User: The target is a Crp/Fnr family transcriptional regulator from Lentzea: MESTVAPQLLAPQPPAPQPLTPQRLAVQRPVLTPAQESWRRFARSLEPVEFGRGDVLLRLGVPTEELFVLRSGKAKTCVTSSDGRELVLDFHCANEVVVEPTLFDAAPSVSTTVAITDVRAGRISRADLTKWLVLCPEITERLLGCIARRQRESHRMRMDVVQLDAPARLAKALLRLAGRFGSDRFGTDRRGSLLMVEDLTQEELGQYVGSRRDTVNKTLADFAQRGWISIERKSIFLTDPAQLSRRVRVGMPAVPKQR

The starting nanobody, numbered sequentially, is: QVQLQESGGGLVQPGSSLRLSCAASGFTFDDYLMHWVRQAPGKGPEWVSSIIWDGFLANYATSVKGRFSISRDNPSKTLYLQMNSLRPEDSAVYYCARDTDDDDIWFYDWLKYRGQGTQVTVSS

Predicted starting complex, target first:
């Protein structure tokens, strides 16, 4: 009979759920380029802040004075249409930057960013960020790259509404989000990890892809029945990502949308 | 072996100044982001300030910004914290900490590579 000696102390932070611990994977840190190391230095030097689920990081109509780098948890950026419907413009996860472009031109925020799980982040004011941007051009290039990639993705999502039916948009969103949720921490290693989307509601997925919740529910059930996904509690596992990808490419309606 | 030794703490009155020092050895000091972290009795660790490798950029907790100044002298492998306009709420054990090389670069264990701390007590 083993002694049940209580652990002396619980770890100050539980490790992220991963197949292997850092100790067992000694020297698992990837070799970073100088620019990646500069970004790491920047991100790790920021003031730590925490948000509970439902807390607001950036509020619509308030001038943005801060930038956040997410360290753990998830957030969403939302707008409300004139008829009161909420649209999700993007989700954010660890190693992603929460920044409104209006940070740089002193305009009010055009969206609201809200924690959808508990979030840990680093924050920096606009004034302090300016010191970094002047002294570390690598940080400036990284932020411009981030904003440029987001603009390209926004254009692609607008085209998807025109060109893809709702199931194809949902399949594409699942593939994109699973990739982002699993690849973020400076050379993230995905060995032993299933592609999955977690912590998002079906309502939020609908708001993201431009579809009603009941359509999302039916579509996810159909994907699960086909064996393309598996749904467990708050997680959607992509069990056949190749078939999801095929549904995006060849699942267009045969009837032309408009002449 | 990473070794960090803090000094310069003491008992002072509100409004006073103190300068903490931290002697480092057992690692290449110039390669690391360095931190000051404090811990009051019964509370978790609180990040105070960080300074980059070459000492030109630093960040501060909102509660100490404008009153505290972090610096480093790489030739002597020494980290400093100048604390001005001290308040009773600044009372804590202050630790000098080296940044970690953990595989989870977003996991912060502020006390993993640190010294034994120096006590700062601000009371009337």
């Amino acid at each position: 009979m083993e002694s049940t000696v209580a652990p002396q102390l619980l770890a100050p932070q539980p490790p992220a759920p991963q197949p292997l611990t850092p100790q067992r994977l000694a020297v698992q840190r990837p070799v970073l380029t100088p620019a990646q190391e500069s970004w790491r230095r920047f991100a790790r030097s920021l003031e730590p802040v925490e948000f509970g689920r439902g807390d607001v990081l950036l509020r619509l109509g308030v001038p943005t004075e801060e930038l956040f780098v997410l360290r753990s948890g998830k957030a969403k950026t939302c707008v409300t249409s004139s008829d009161g419907r909420e649209l999700v413009l993007d989700f954010h996860c660890a190693n992603e930057v929460v920044v409104e472009p209006t940070l740089f031109d002193a305009a009010p925020s055009v969206s609201t960013t809200v924690a959808i799980t508990d979030v840990r982040a680093g924050r920096i004011s606009r004034a302090d960020l300016t010191k970094w941007l002047v002294l570390c051009p690598e940080i400036t290039e990284r932020l411009l790259g981030c904003i440029a990639r987001r603009q390209r993705e926004s254009h692609r999502m607008r085209m998807d509404v025109v060109q893809l039916d709702a199931p194809a948009r949902l399949a594409k969103a699942l593939l994109r989000l699973a990739g982002r949720f699993g690849s973020d921490r400076f050379g993230t290693d995905r060995r032993g990890s299933l592609l999955m989307v977690e912590d998002l509601t079906q309502e939020e997925l609908g708001q993201y892809v431009g579809s009603r919740r009941d359509t999302v529910n039916k579509t996810l059930a159909d994907f699960a029945q086909r064996g393309w996904i598996s749904i467990e509690r708050k997680s959607i596992f992509l069990t056949d990502p190749a078939q999801l990808s095929r549904r995006v490419r060849v699942g267009m309606p045969a009837v032309p949308k408009q002449r | 072996q990473v070794q960090l030794q803090e000094s310069g703490g003491g008992l002072v009155q509100p409004g006073s100044s103190l300068r903490l020092s931290c002697a480092a050895s057992g690692f290449t000091f110039d390669d690391y982001l360095m931190h000051w972290v404090r811990q009051a009795p019964g509370k978790g660790p609180e990040w105070v300030s960080s300074i980059i490798w070459d000492g030109f950029l630093a960040n501060y907790a909102t509660s100490v910004k404008g009153r505290f100044s972090i610096s480093r002298d790489n030739p002597s492998k020494t980290l400093y914290l100048q604390m001005n306009s001290l308040r009773p709420e600044d009372s804590a054990v202050y630790y000098c900490a080296r940044d970690t090389d953990d595989d989870d670069i977003w996991f912060y264990d502020w006390l993993k590579y640190r010294g034994q701390g120096t006590q700062v007590t601000v009371s009337s």

Advisor: All structures and binding changes here come from computational prediction, not laboratory measurement.

User: In the first trial, what consequence does tyrosine in place of the binder's Asn59 have for binding?

Advisor: Predicted binding becomes much weaker. Asn59, in CDR2, rests against target Ser45 and hydrogen-bonds to its backbone and side chain. Tyrosine probably cannot reproduce that arrangement, though the variant yields no reliable pose to inspect.

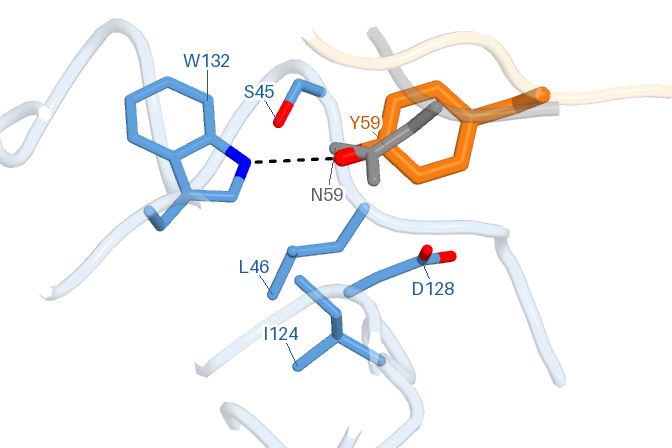
Tyrosine (orange) in place of Asn59 (gray), with target residues including Ser45 and Trp132 in blue. The close-ups each come from a single predicted structure, whose polar contacts are dashed; a bond that most other predictions lack is treated as absent in the text.

User: Is serine in place of Leu33, together with glutamate in place of Asp99, deleterious?

Advisor: Yes, severely so in the prediction. Leu33 in CDR1 lies against target Arg44 and Ser45, while Asp99 in CDR3 forms salt bridges with target Arg40 and Arg44. The variant cannot be placed confidently, and neither mutation can be blamed alone.

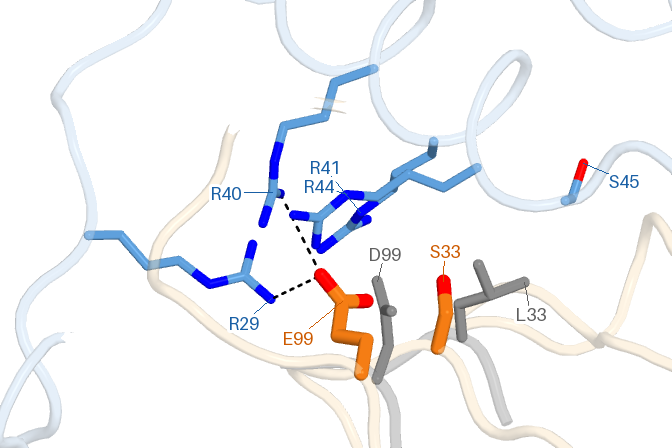
Serine in place of Leu33 and glutamate in place of Asp99, with target Arg40, Arg44 and Ser45.

User: Tell me plainly whether leucine in place of Ile52 helps or harms.

Advisor: Neither, really, as modelled. The pose shifts, but either side chain at this CDR2 position meets target Trp132, suggesting that both supply suitable hydrophobic surface. The parent sequence, meaning the best so far, keeps isoleucine.

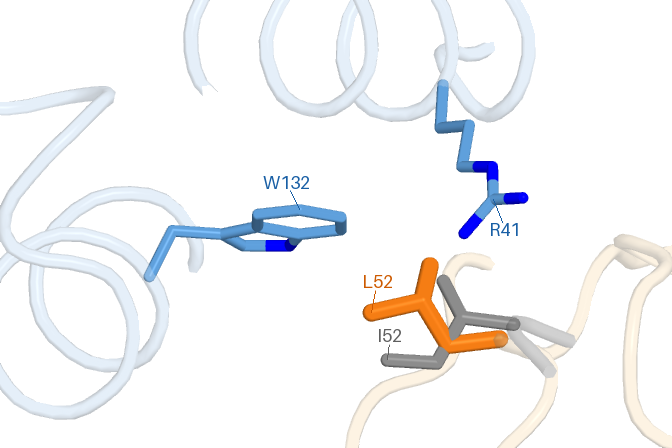
Leucine in place of Ile52, with target Arg41 and Trp132.

User: How does threonine in place of Asn59 stack up against the parent sequence?

Advisor: Far behind in predicted binding, with no dependable pose. Threonine is polar but shorter and branched, so it may be unable to make asparagine's hydrogen bonds to target Ser45.

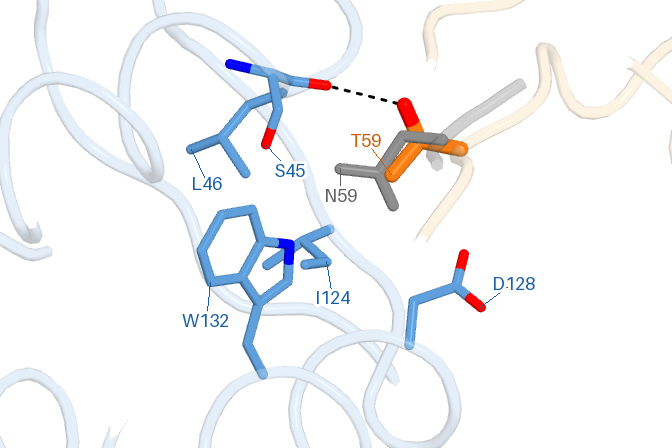
Threonine in place of Asn59, with target Ser45, Leu46 and Trp132.

User: What does aspartate in place of Ile105 do to binding?

Advisor: Predicted binding becomes much stronger, and this variant becomes the parent sequence. Ile105 in CDR3 contacts target Arg40 and Phe186, and its backbone hydrogen-bonds to target Arg44. Aspartate only grazes target Arg71, but the binder resettles. Its Asp101 gains a salt bridge to target Arg40, while its Tyr108 trades hydrogen bonds for contact with target Pro48. An acid plausibly suits this arginine-rich surface, though the benefit may be indirect.

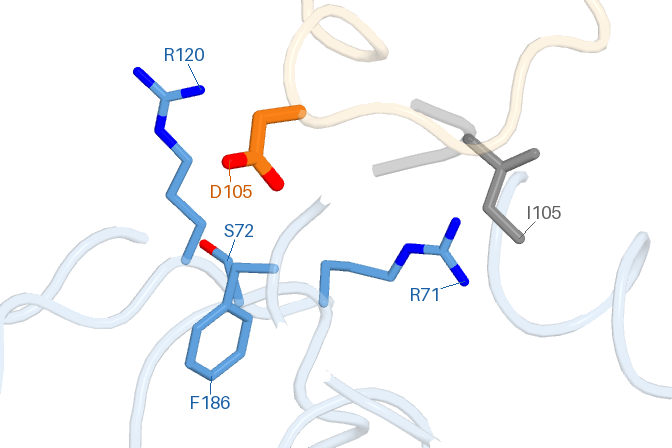
Aspartate in place of Ile105, the old binder overlaid on the new pose, with target Arg71, Arg120 and Phe186.

User: Is lysine in place of Asp99, with methionine in place of Tyr113, deleterious?

Advisor: Yes, predicted binding falls sharply, and no trustworthy pose emerges. Both positions are in CDR3, where Asp99 pairs with target Arg44 and Tyr113 makes no consistent target contact. Charge reversal beside arginine is the likelier cause, but this trial does not isolate it.

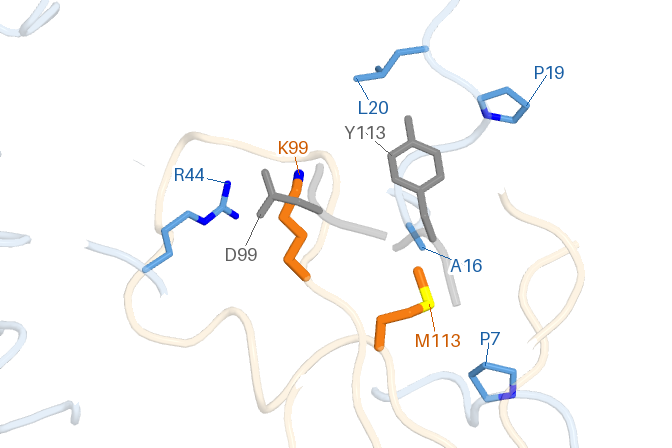
Lysine in place of Asp99 and methionine in place of Tyr113, with target residues including Arg44.

User: Does leucine in place of Ala58 help or harm?

Advisor: It harms predicted binding. Either residue at this CDR2 position only brushes target Trp132. The cost may come from a shifted pose: despite new contacts elsewhere, binder Thr100 loses its hydrogen bond to target Arg44, and binder Asp101 its salt bridge to target Arg40.

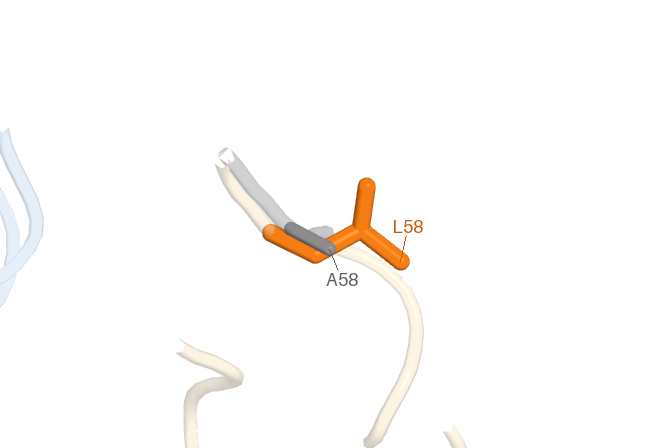
Leucine in place of Ala58, with no target residue near enough to draw.

User: How does threonine in place of Ser50 compare with the parent sequence?

Advisor: Roughly level in computed binding. Both small hydroxyl side chains fit against target Ser45, so this CDR2 position appears to tolerate an extra methyl group, with some adjustment of the pose. Serine stays.

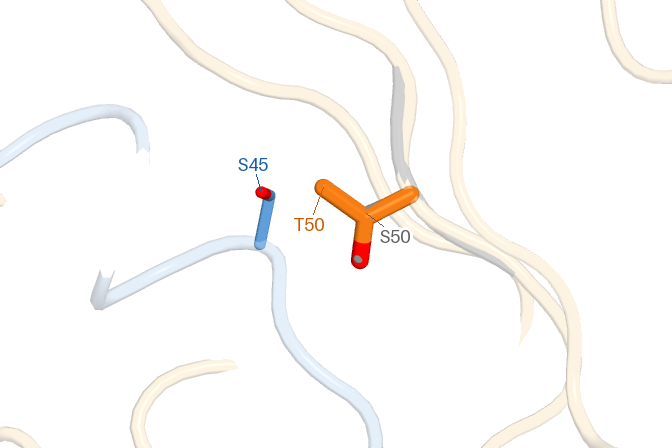
Threonine in place of Ser50, the old binder overlaid on the new pose, with target Ser45.

User: What consequence does tyrosine in place of Asp101 have?

Advisor: Binding is predicted to weaken. Asp101 in CDR3 forms a salt bridge with target Arg40 but sits near the like-charged target Glu37. Tyrosine contacts both and hydrogen-bonds to Glu37, yet that apparently fails to repay the lost salt bridge.

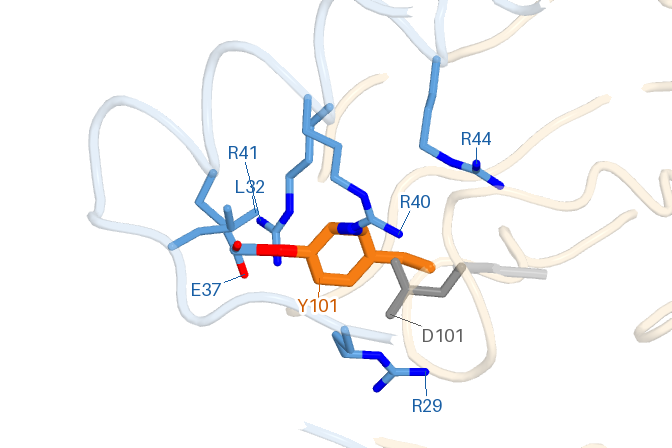
Tyrosine in place of Asp101, with target Glu37, Arg40 and Arg44.

User: Is serine in place of Asp109 deleterious?

Advisor: No, it is predicted to be advantageous, and it joins the parent sequence. Asp109 in CDR3 has no stable target contact, and serine merely skims target Arg44. In the shifted pose, however, binder Trp106 settles against target Ala43, Arg44 and Arg71, so the gain may reflect a better-seated loop.

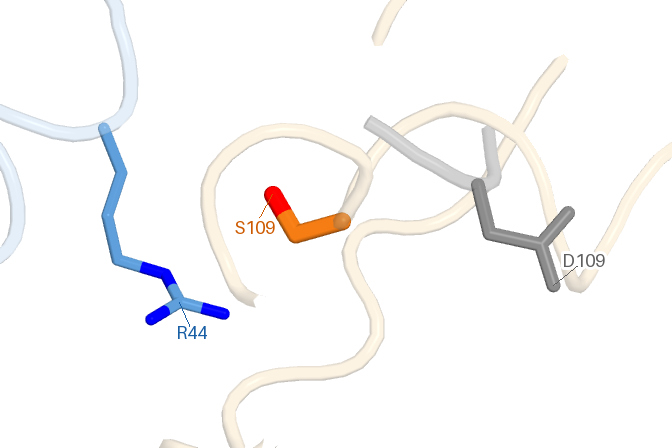
Serine in place of Asp109, the old binder overlaid on the new pose, with target Arg44.

User: Tell me whether glycine in place of Asn59 helps or harms.

Advisor: It greatly harms modelled binding. Glycine hardly reaches target Ser45, and the hydrogen bonds disappear. Together with tyrosine and threonine, this suggests that asparagine's particular reach and amide group matter.

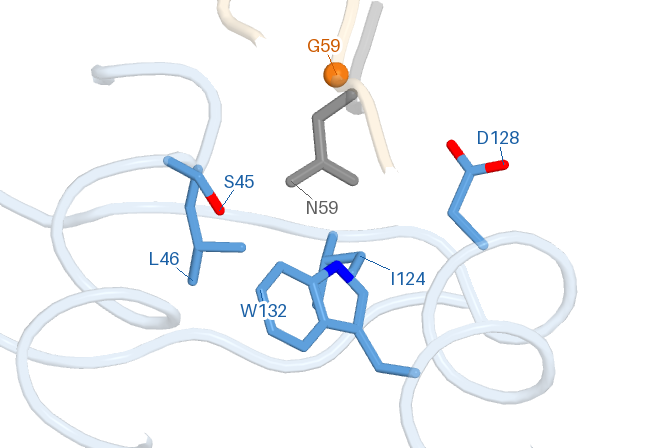
Glycine in place of Asn59, with target Ser45, Leu46 and Trp132.

User: How does phenylalanine in place of Leu57 stack up?

Advisor: Behind the parent sequence in predicted binding. Leu57 in CDR2 nestles against target Lys131, Trp132 and Leu135. Phenylalanine keeps the latter two but exchanges Lys131 for Cys136. A flat ring may fit this largely helical patch less well than a branched chain.

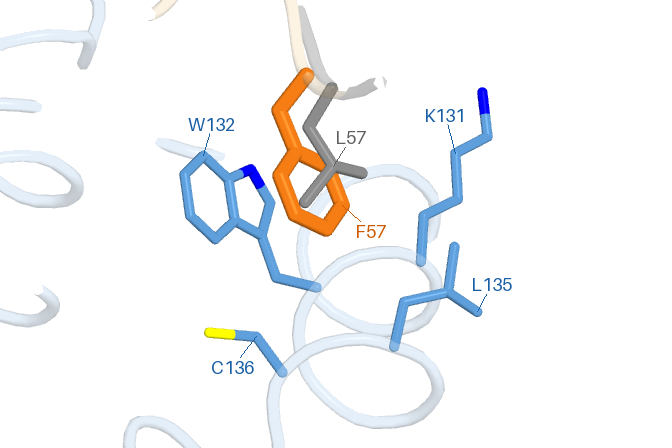
Phenylalanine in place of Leu57, with target Lys131, Trp132, Leu135 and Cys136.

User: What happens to binding with glutamate in place of Trp110?

Advisor: It is expected to weaken. Trp110 in CDR3 lies against target Pro48, whereas glutamate finds no lasting partner. Binder Thr62 also loses its backbone hydrogen bond to target Glu47. Aromatic rings pack well against proline, which probably explains part of the loss.

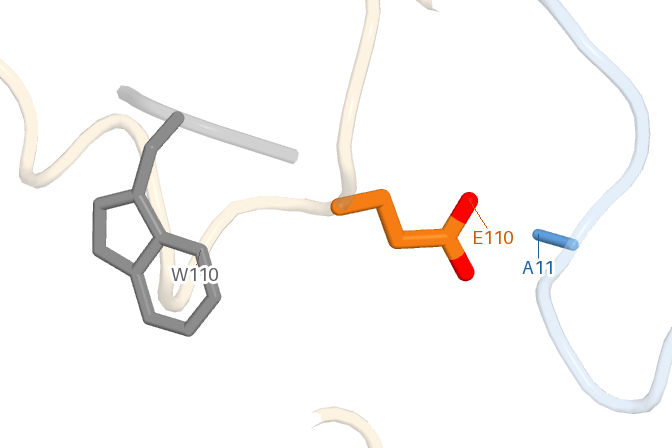
Glutamate in place of Trp110, the old binder overlaid on the new pose, with target Ala11.

User: Is asparagine in place of Ser50 deleterious?

Advisor: Yes, strongly, according to the prediction. Asparagine replaces serine's packing against target Ser45 with a hydrogen bond to its backbone. Meanwhile, binder Asp31 and Leu33 lose contacts with target Arg41, and framework Trp47 with target Leu46. Since threonine is tolerated, the longer amide may be pushing its neighbours out of position.

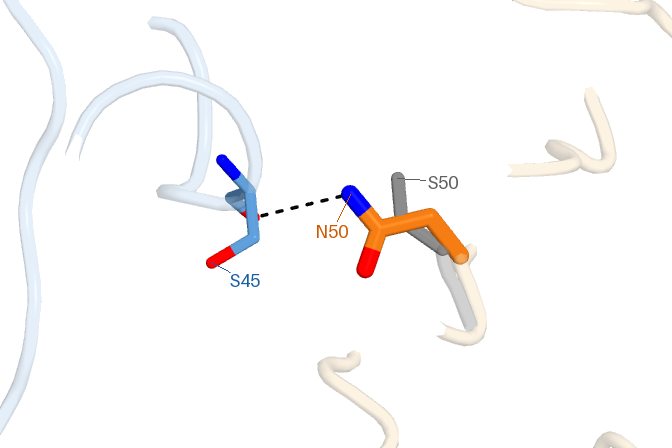
Asparagine in place of Ser50, the old binder overlaid on the new pose, with target Ser45.

User: Does proline in place of Trp53, with leucine in place of Phe56, help or harm?

Advisor: The pair helps predicted binding, and both CDR2 mutations are kept. Before and after, position 53 contacts target Arg41 and position 56 lightly touches target Leu135. Binder Asn59 gains contact with target Trp132, and binder Leu33 trades target Arg41 for Ser45. Smaller side chains may let the loop settle better, but neither mutation can be credited separately.

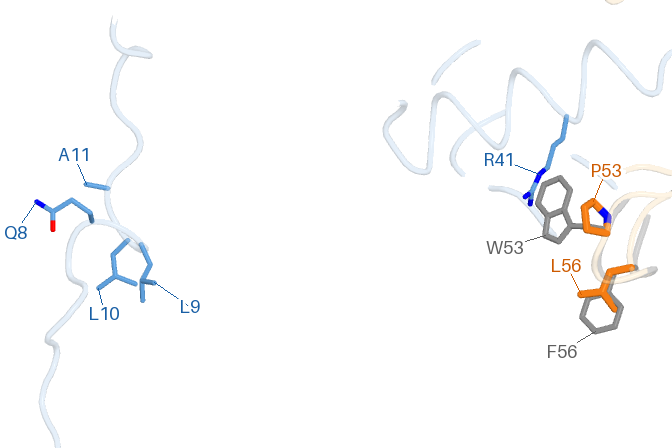
Proline in place of Trp53 and leucine in place of Phe56, with target Gln8 to Ala11 and Arg41.

User: Which design is best overall?

Advisor: The one carrying Pro53, Leu56, Asp105 and Ser109, whose predicted binding is far better than the starting nanobody's: QVQLQESGGGLVQPGSSLRLSCAASGFTFDDYLMHWVRQAPGKGPEWVSSIIPDGLLANYATSVKGRFSISRDNPSKTLYLQMNSLRPEDSAVYYCARDTDDDDDWFYSWLKYRGQGTQVTVSS

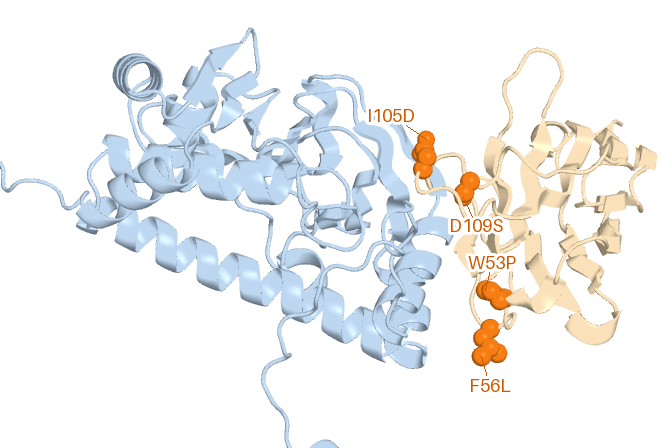
The final complex, with the target pale blue, the binder pale orange and side chains differing from the start as orange spheres.

User: What does this target want from a binder?

Advisor: In CDR2, the predictions favor Asn59 hydrogen-bonding to target Ser45, with a small serine or threonine at binder position 50. They favor aliphatic side chains against target Trp132: isoleucine or leucine at binder position 52, and leucine at 57.

In CDR3, they favor acids facing arginines. In the final model, binder Asp99, Asp101 and Asp105 pair with target Arg44, Arg40 and Arg71, respectively. Acid is not preferred everywhere, since serine does better at binder position 109. Aromatic residues supply packing, with binder Trp110 on target Pro48. Binder Trp106 and Phe107 also pack around target Arg71, though no trial tests them.

The predictions argue against replacing the binder's Asn59, introducing asparagine at 50, adding bulk at 57 or 58, or giving up the charge at 101 or the ring at 110. Changing Leu33 or Asp99 also looks risky, although that evidence comes only from paired mutations.